The surface this binder covers lies on a stress responsive A/B barrel domain from Paracoccus. It takes in a helical stretch, a short connecting loop and the neighbouring strands, and mixes aliphatic and aromatic side chains with polar and charged ones.

Target sequence: MLRHIVMFNLKDGVARDDPRVDKAVRMIAALPDQIDSVVEAELGWDTSRKPHSLDYATLWKFHDAEGLARYSAHPAHLAVLEATRDIFDAKIADYLLTE

Starting binder, a 70-residue minibinder: MSEAVRELMAALNPEELAKLQSYTPEQQEKIGTIWYMAVNGAEVKDQERVFKNASKDNKDAVLDFFAQFQ

Co-folded model of the target and the binder:
Amino acid sequence: MLRHIVMFNLKDGVARDDPRVDKAVRMIAALPDQIDSVVEAELGWDTSRKPHSLDYATLWKFHDAEGLARYSAHPAHLAVLEATRDIFDAKIADYLLTE
Amino acid sequence: MSEAVRELMAALNPEELAKLQSYTPEQQEKIGTIWYMAVNGAEVKDQERVFKNASKDNKDAVLDFFAQFQ
């Protein structure tokens, strides 16, 4: 199993209540129903609001690297990339789940 | 070079652009077509058909290129 983690920060000048942010988050939340290689997804806004906190977190699970590659290139995910590029900065971690 | 590839290049940062330019011209055109259809709201089944009908070499390039993103 493969874990894919994406952490988002709002770009400078983008407010949390910007309609583009709400739209993008809804599009991200819809991906598990659109992309059959997604085994598990968990998504949420940060509640801690510490100085070093990220804004929005996403955790994904795939069977293997092929499943992740299919997700990354899927049309619904490409639409998310376009919707997020002007409002979010993203940081990514990918790692193998033991067992 | 197609309009799709030109528009994709304009949307990429320098590192992403360098990765795109590392593929053959034919691979770049397929990557650009897939991206262009997705961002312009083409129906999912039409986008899947374009990908499915691509050569293995072009499919591999598409998957490799988009793997760099979130």

Every structure and binding outcome here is a computed prediction, with no laboratory measurement behind it. Each trial makes substitutions in the parent sequence, the best binder so far. The starting binder has no reliably predicted position on the target.

## Trial 1: positions 39 and 69

With Val39→Lys and Phe69→Met in place, the binder appears in the prediction to underperform the parent sequence. Helix 3 gains a positive charge, and a loop near the binder's C-terminus trades a ring for a flexible chain. Neither design docks convincingly, so contacts cannot explain the difference. The starting sequence stays.

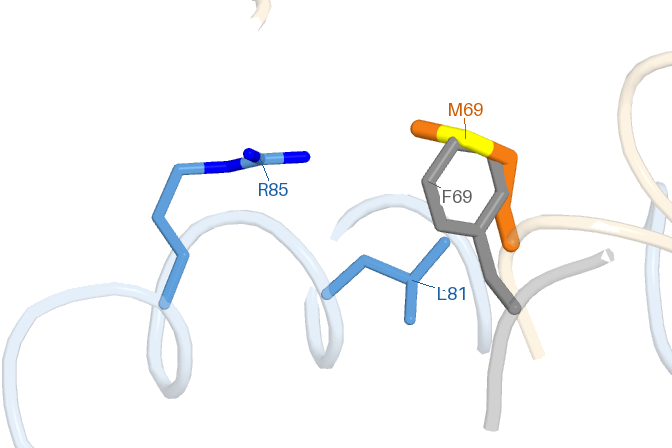
Phe69→Met near target Leu81 and Arg85, with the old side chain in gray, the new in orange and target residues in blue. Here and below, any dashes link polar atoms that lie close in one sampled model; the description keeps to bonds found in a majority of the models.

## Trial 2: position 70

In our computational screen, Gln70→Tyr is predicted to strengthen binding greatly. A defined complex emerges, in which this terminal residue packs against target Val6, Phe8 and Ala90 on the strands and Leu81 and Thr84 on a helix. It also forms a hydrogen bond to Thr84 and a backbone hydrogen bond with His77.

Tyrosine offers a broad nonpolar ring along with hydrogen-bonding capacity, which plausibly suits this largely hydrophobic site better than glutamine's amide. Tyr70 joins the parent sequence.

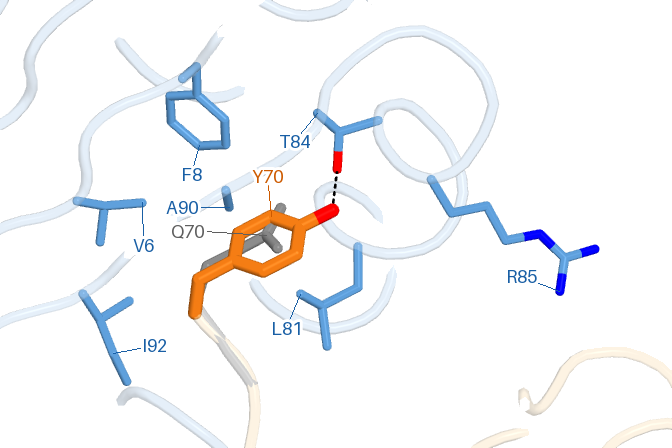
Gln70→Tyr among target Val6, Phe8, Leu81, Thr84 and Ala90.

## Trial 3: positions 63 and 70

Looking at Leu63→Met with Tyr70→Trp, the predicted binding verdict is strongly unfavorable. In the parent, Leu63 in helix 5 rests on target Ala69 and Tyr70 reaches the strands, whereas the variant has no dependable placement. Tryptophan is bulkier than tyrosine and lacks its hydroxyl, so it may fit poorly, though Met63 could also contribute. Neither is kept.

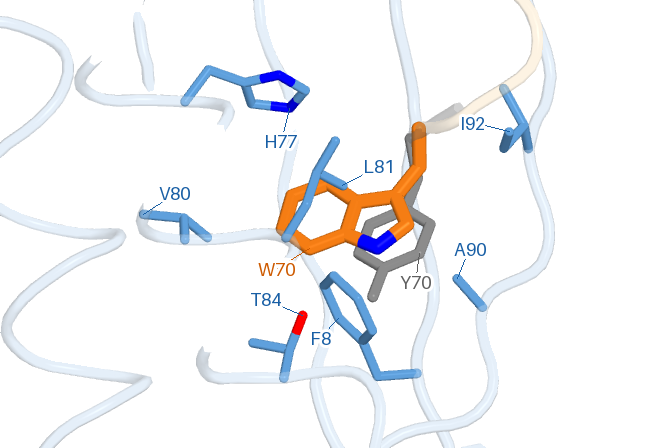
Tyr70→Trp beside target Phe8, His77, Leu81 and Thr84.

## Trial 4: positions 11, 44 and 67

For the variant with Ala11→Gly, Val44→Thr and Ala67→Tyr, the modelled interface binds better. Ala67 in helix 5 only grazes target Ser72, while Tyr67 packs against Leu68 and Ala69. The other positions give up contact: in helix 1, a backbone hydrogen bond with target Arg85 fades to a light touch, and in helix 4, Thr44 loses valine's slight contact with His74.

The new ring on a nonpolar surface is a plausible source of the gain, but it is not tested alone. All three carry forward.

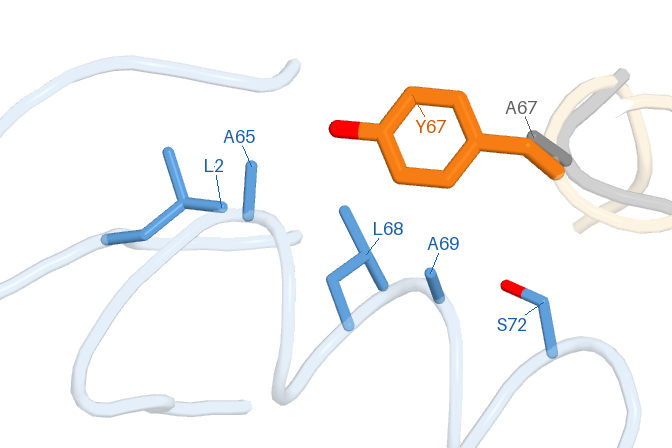
Ala67→Tyr near target Leu68, Ala69 and Ser72.

## Trial 5: position 62

With Val62→Ile in place, the binder is predicted to roughly match the parent sequence. Both side chains just brush target Ala73 from helix 5. An extra carbon at the rim of the interface seems to find nothing more to cover, and Val62 stays.

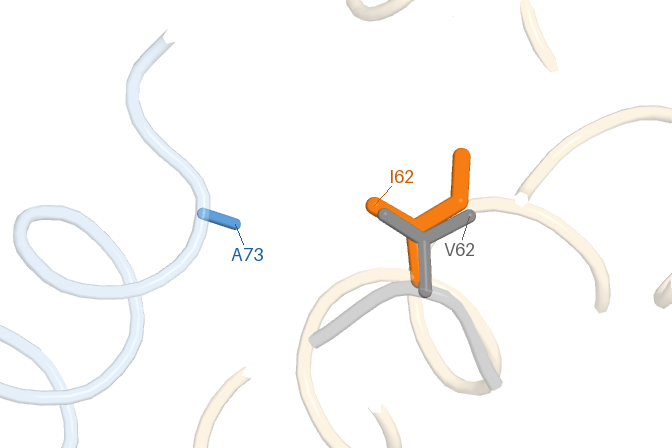
Val62→Ile next to target Ala73.

## Trial 6: positions 38 and 47

In our computational screen, Ala38→Gln with Gln47→Leu is predicted to weaken binding sharply. The parent sets Ala38, in helix 3, against target Pro75 and Leu78, and Gln47, in helix 4, against Pro75. The variant's docking is uncertain. Where a methyl group already reaches the target, a longer polar chain may lack room, although the two effects cannot be separated. Both are dropped.

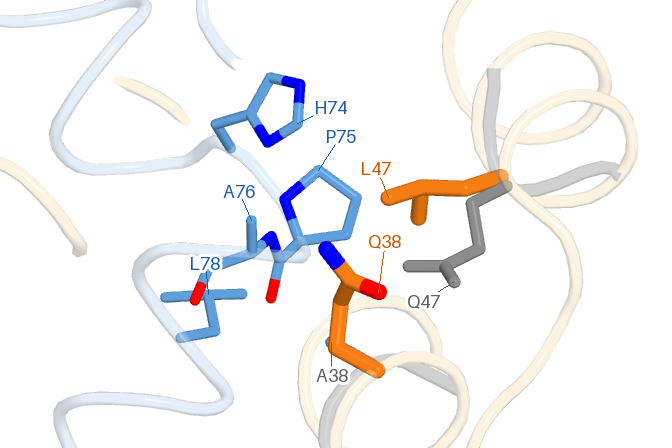
Ala38→Gln and Gln47→Leu, overlaid on the parent's pose, near target His74, Pro75 and Leu78.

## Trial 7: position 68

Looking at Gln68→Met, the computed verdict on binding is strongly unfavorable. Gln68 in helix 5 makes only glancing contact with target Ile92, yet with methionine the complex is no longer well defined. The contacts do not explain so large an effect. Gln68 stays.

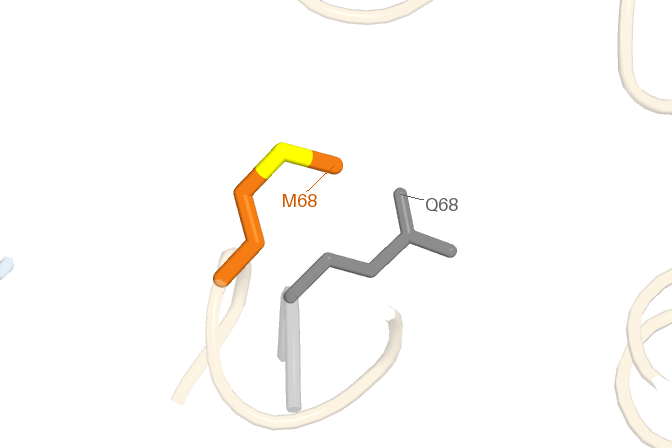
Gln68→Met, with no target residue close enough to be drawn.

## Trial 8: positions 38, 63 and 69

For the variant with Ala38→Leu, Leu63→Pro and Phe69→Trp, the predicted interface binds far worse. No reliable arrangement replaces the parent's packing of Ala38 on target Pro75 and Leu78, Leu63 on Ala69, and Phe69 on Leu81. Proline lacks a backbone amide hydrogen and may disrupt helix 5, while the other two substitutions add bulk at existing contacts. Any could be responsible, and none is kept.

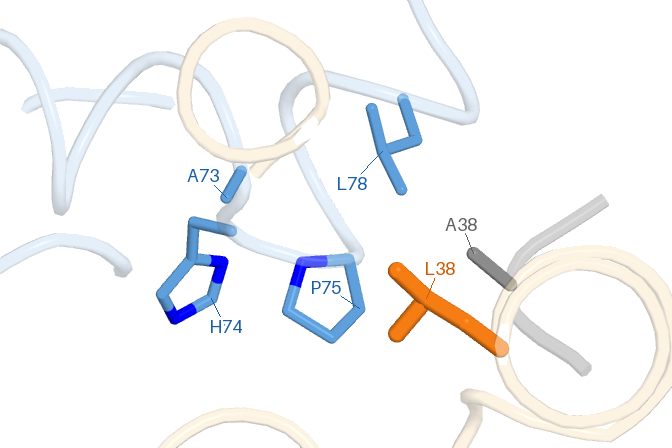
Ala38→Leu, overlaid on the parent's pose, near target Pro75 and Leu78.

## Trial 9: position 63

With Leu63→Tyr in place, the binder is expected to outbind the parent sequence. Leucine reaches target Ala69 alone, while tyrosine keeps that contact and extends to Arg70 and Ala73. Small alanines leave a helix surface accessible to a flat ring, and arginine's long chain offers further packing, so wider coverage probably explains the gain. Tyr63 is adopted.

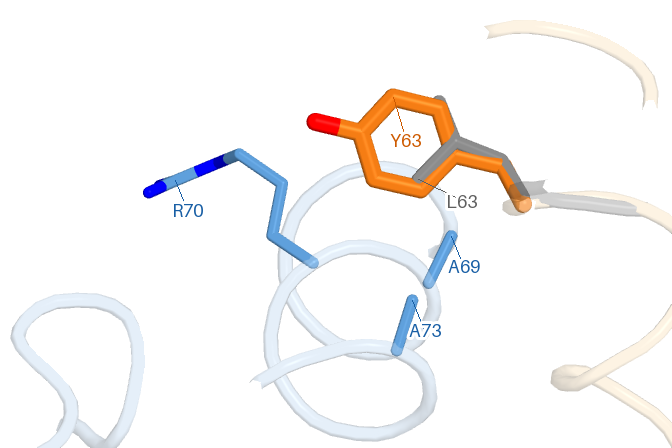
Leu63→Tyr against target Ala69, Arg70 and Ala73.

## Trial 10: positions 11, 67 and 70

In our computational screen, combining Gly11→Ala, Tyr67→Ala and Tyr70→Gln is predicted to weaken binding severely. These reversions remove both the ring on target Leu68 and Ala69 and the ring that reaches the strands, and the binder finds no clear position. This agrees with trial 2, although it does not isolate Tyr70, and it shows that Tyr63 is not enough by itself. The parent stands.

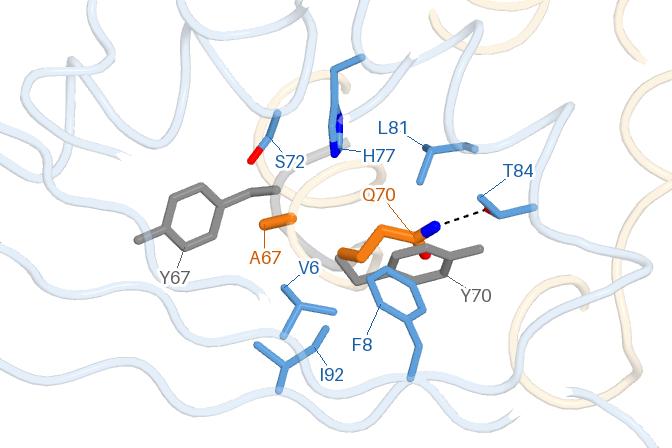
Tyr70→Gln and Tyr67→Ala near target Val6, Phe8, Ser72, His77 and Leu81.

## Trial 11: positions 47 and 52

Looking at Gln47→Val with Lys52→Asp, the predicted binding verdict is favorable. Both lie in helix 4. Val47 packs on target Pro75, as glutamine does, and binder Thr44 now settles against that proline too. Position 52 has no persistent target contact with either charge.

A compact nonpolar side chain may suit the proline ring better, but the charge reversal could act indirectly, so the credit stays unassigned. Both enter the parent sequence.

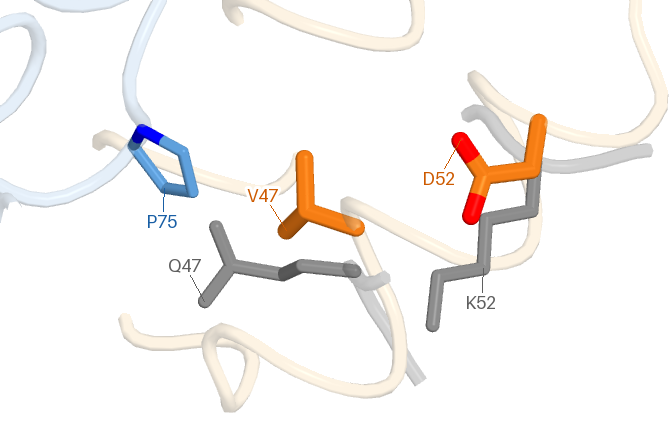
Gln47→Val and Lys52→Asp, shown with target Pro75.

## Trial 12: positions 38, 67 and 69

For the variant with Ala38→Leu, Tyr67→Val and Phe69→Thr, the modelled interface binds much worse. The binder shifts. Leu38 meets target Leu78 and Ala79 instead of Pro75 and Leu78, Val67 meets Ser72 instead of Leu68 and Ala69, and Thr69 loses hold of Leu81. Binder Tyr63 also leaves Ala69 and Arg70, and Phe66 leaves Ala73.

Binder Glu16 gains a salt bridge to target Arg85, and Glu48 gains a hydrogen bond to His74 and packing on Pro75. These apparently cannot repay the lost aromatic packing, and the variant is set aside.

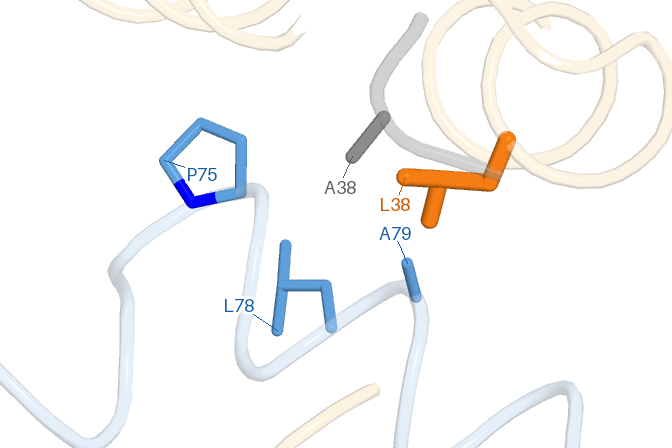
Ala38→Leu near target Pro75, Leu78 and Ala79.

## Trial 13: position 69

With Phe69→Arg in place, the binder is predicted to underperform the parent sequence by a wide margin. The phenyl ring lies on target Leu81, whereas the arginine variant has no trustworthy docking. A flexible, charged side chain is probably a poor partner for that leucine. Phe69 stays.

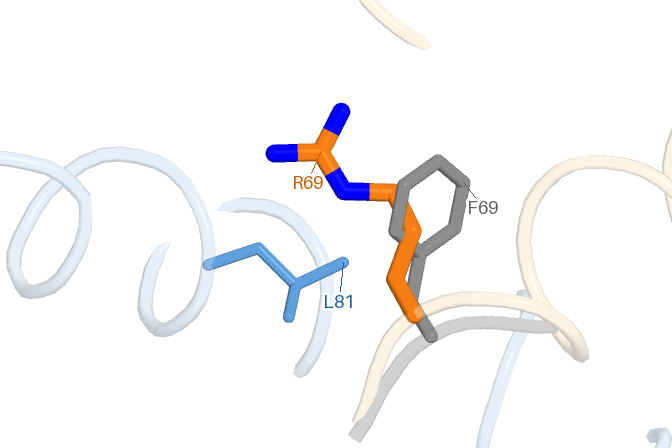
Phe69→Arg beside target Leu81.

## Trial 14: positions 62, 69 and 70

In our computational screen, Val62→Glu with Phe69→Leu and Tyr70→Ala is predicted to weaken binding greatly. The complex becomes ill defined. Alanine cannot span the site from target Val6 and Phe8 to Leu81 and Thr84, which may be reason enough. However, the variant also removes the other ring on Leu81 and puts a charge near Ala73. None carries forward.

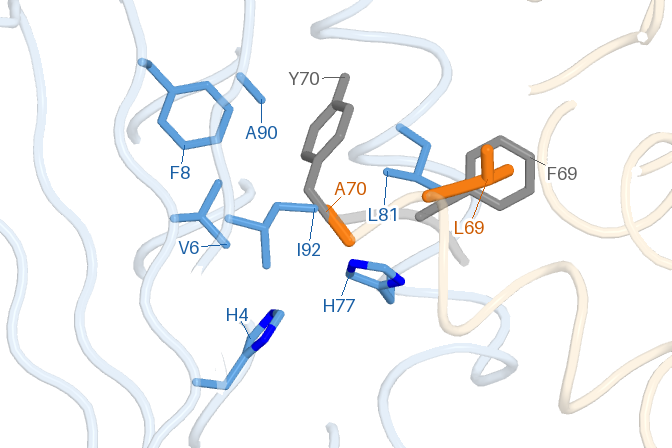
Tyr70→Ala and Phe69→Leu near target Val6, Phe8, His77 and Leu81.

## Trial 15: position 38

Looking at Ala38→Tyr, the computed binding verdict is strongly unfavorable. Alanine's fit against target Pro75 and Leu78 gives way to an uncertain placement. This single substitution suggests that space here is tight, consistent with the glutamine and leucine variants. Ala38 is retained.

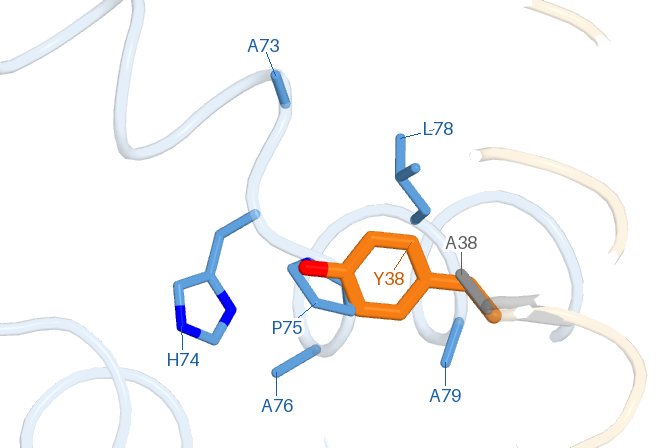
Ala38→Tyr, overlaid on the parent's pose, near target His74, Pro75, Leu78 and Ala79.

## Trial 16: positions 44, 47 and 70

For the variant with Thr44→Val, Val47→Gln and Tyr70→Met, the predicted interface binds far worse. No stable placement emerges. Val44 and Gln47 both occur in earlier designs that dock, so suspicion falls on Met70, which is hydrophobic but lacks tyrosine's ring and hydroxyl. Altered packing on target Pro75 may contribute as well. The parent is unchanged.

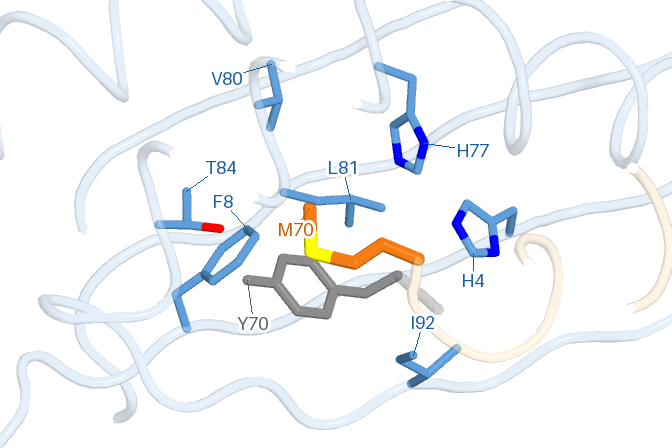
Tyr70→Met near target Phe8, His77, Leu81 and Thr84.

## Trial 17: positions 66 and 70

With Phe66→Leu and Tyr70→Met in place, the binder is predicted to fall far short of the parent sequence. It docks in a shifted position. Leu66, in helix 5, keeps phenylalanine's contacts with target Ala73 and Leu78 and adds Ser72. Met70 abandons tyrosine's packing partners and hydrogen bonds, lying instead against His4, Tyr71, Ser72 and His77.

Binder Tyr63 loses target Arg70 and Ala73, and Tyr67 loses Leu68. New contacts appear (a salt bridge from binder Glu16 to Arg85, a hydrogen bond from Trp35 to Glu82, and Thr44 packing on His74), but they seem not to compensate. Neither substitution is kept.

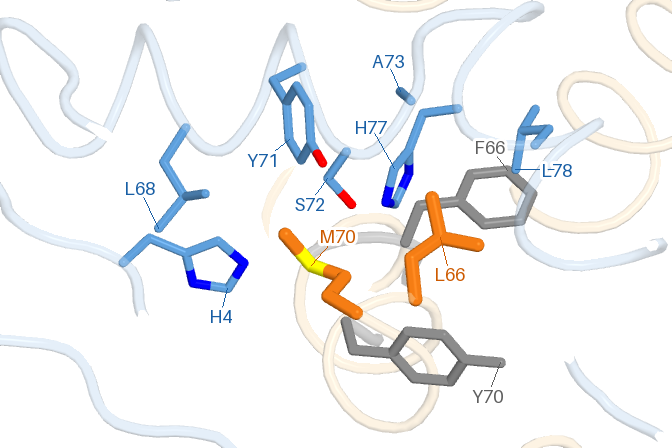
Tyr70→Met and Phe66→Leu among target His4, Tyr71, Ser72, Ala73, His77 and Leu78.

## What the target asks of a binder

The best design is the one from trial 11, which docks confidently and is predicted to bind far better than the start. It carries Ala11→Gly, Val44→Thr, Gln47→Val, Lys52→Asp, Leu63→Tyr, Ala67→Tyr and Gln70→Tyr.

Final binder: MSEAVRELMAGLNPEELAKLQSYTPEQQEKIGTIWYMAVNGAETKDVERVFDNASKDNKDAVYDFFYQFY

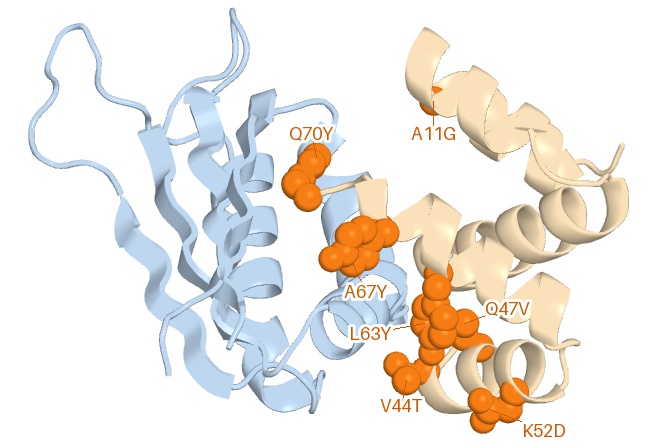
The final complex, with the target in pale blue, the binder in pale orange and side chains that differ from the start as orange spheres.

The predictions favor, above all, tyrosine at binder position 70, packed among target Val6, Phe8, Leu81, Thr84 and Ala90 and hydrogen bonded to His77 and Thr84. They also favor aromatic rings along the target's helices: Tyr63 over Ala69, Arg70 and Ala73, Phe66 on Ala73 and Leu78, Tyr67 on Leu68 and Ala69, and Phe69 on Leu81. Single substitutions support positions 63, 69 and 70, while 66 and 67 change only in combinations.

Around target Pro75, compact side chains are preferred: alanine at 38, which also meets Leu78, with Thr44 and Val47 alongside. Binder Val39 completes the interface against target Glu82.

The predictions argue against bulk at 38, a positive charge at 69, methionine at 68 and replacing Tyr70, and against trading aromatic packing for new polar contacts in a shifted pose.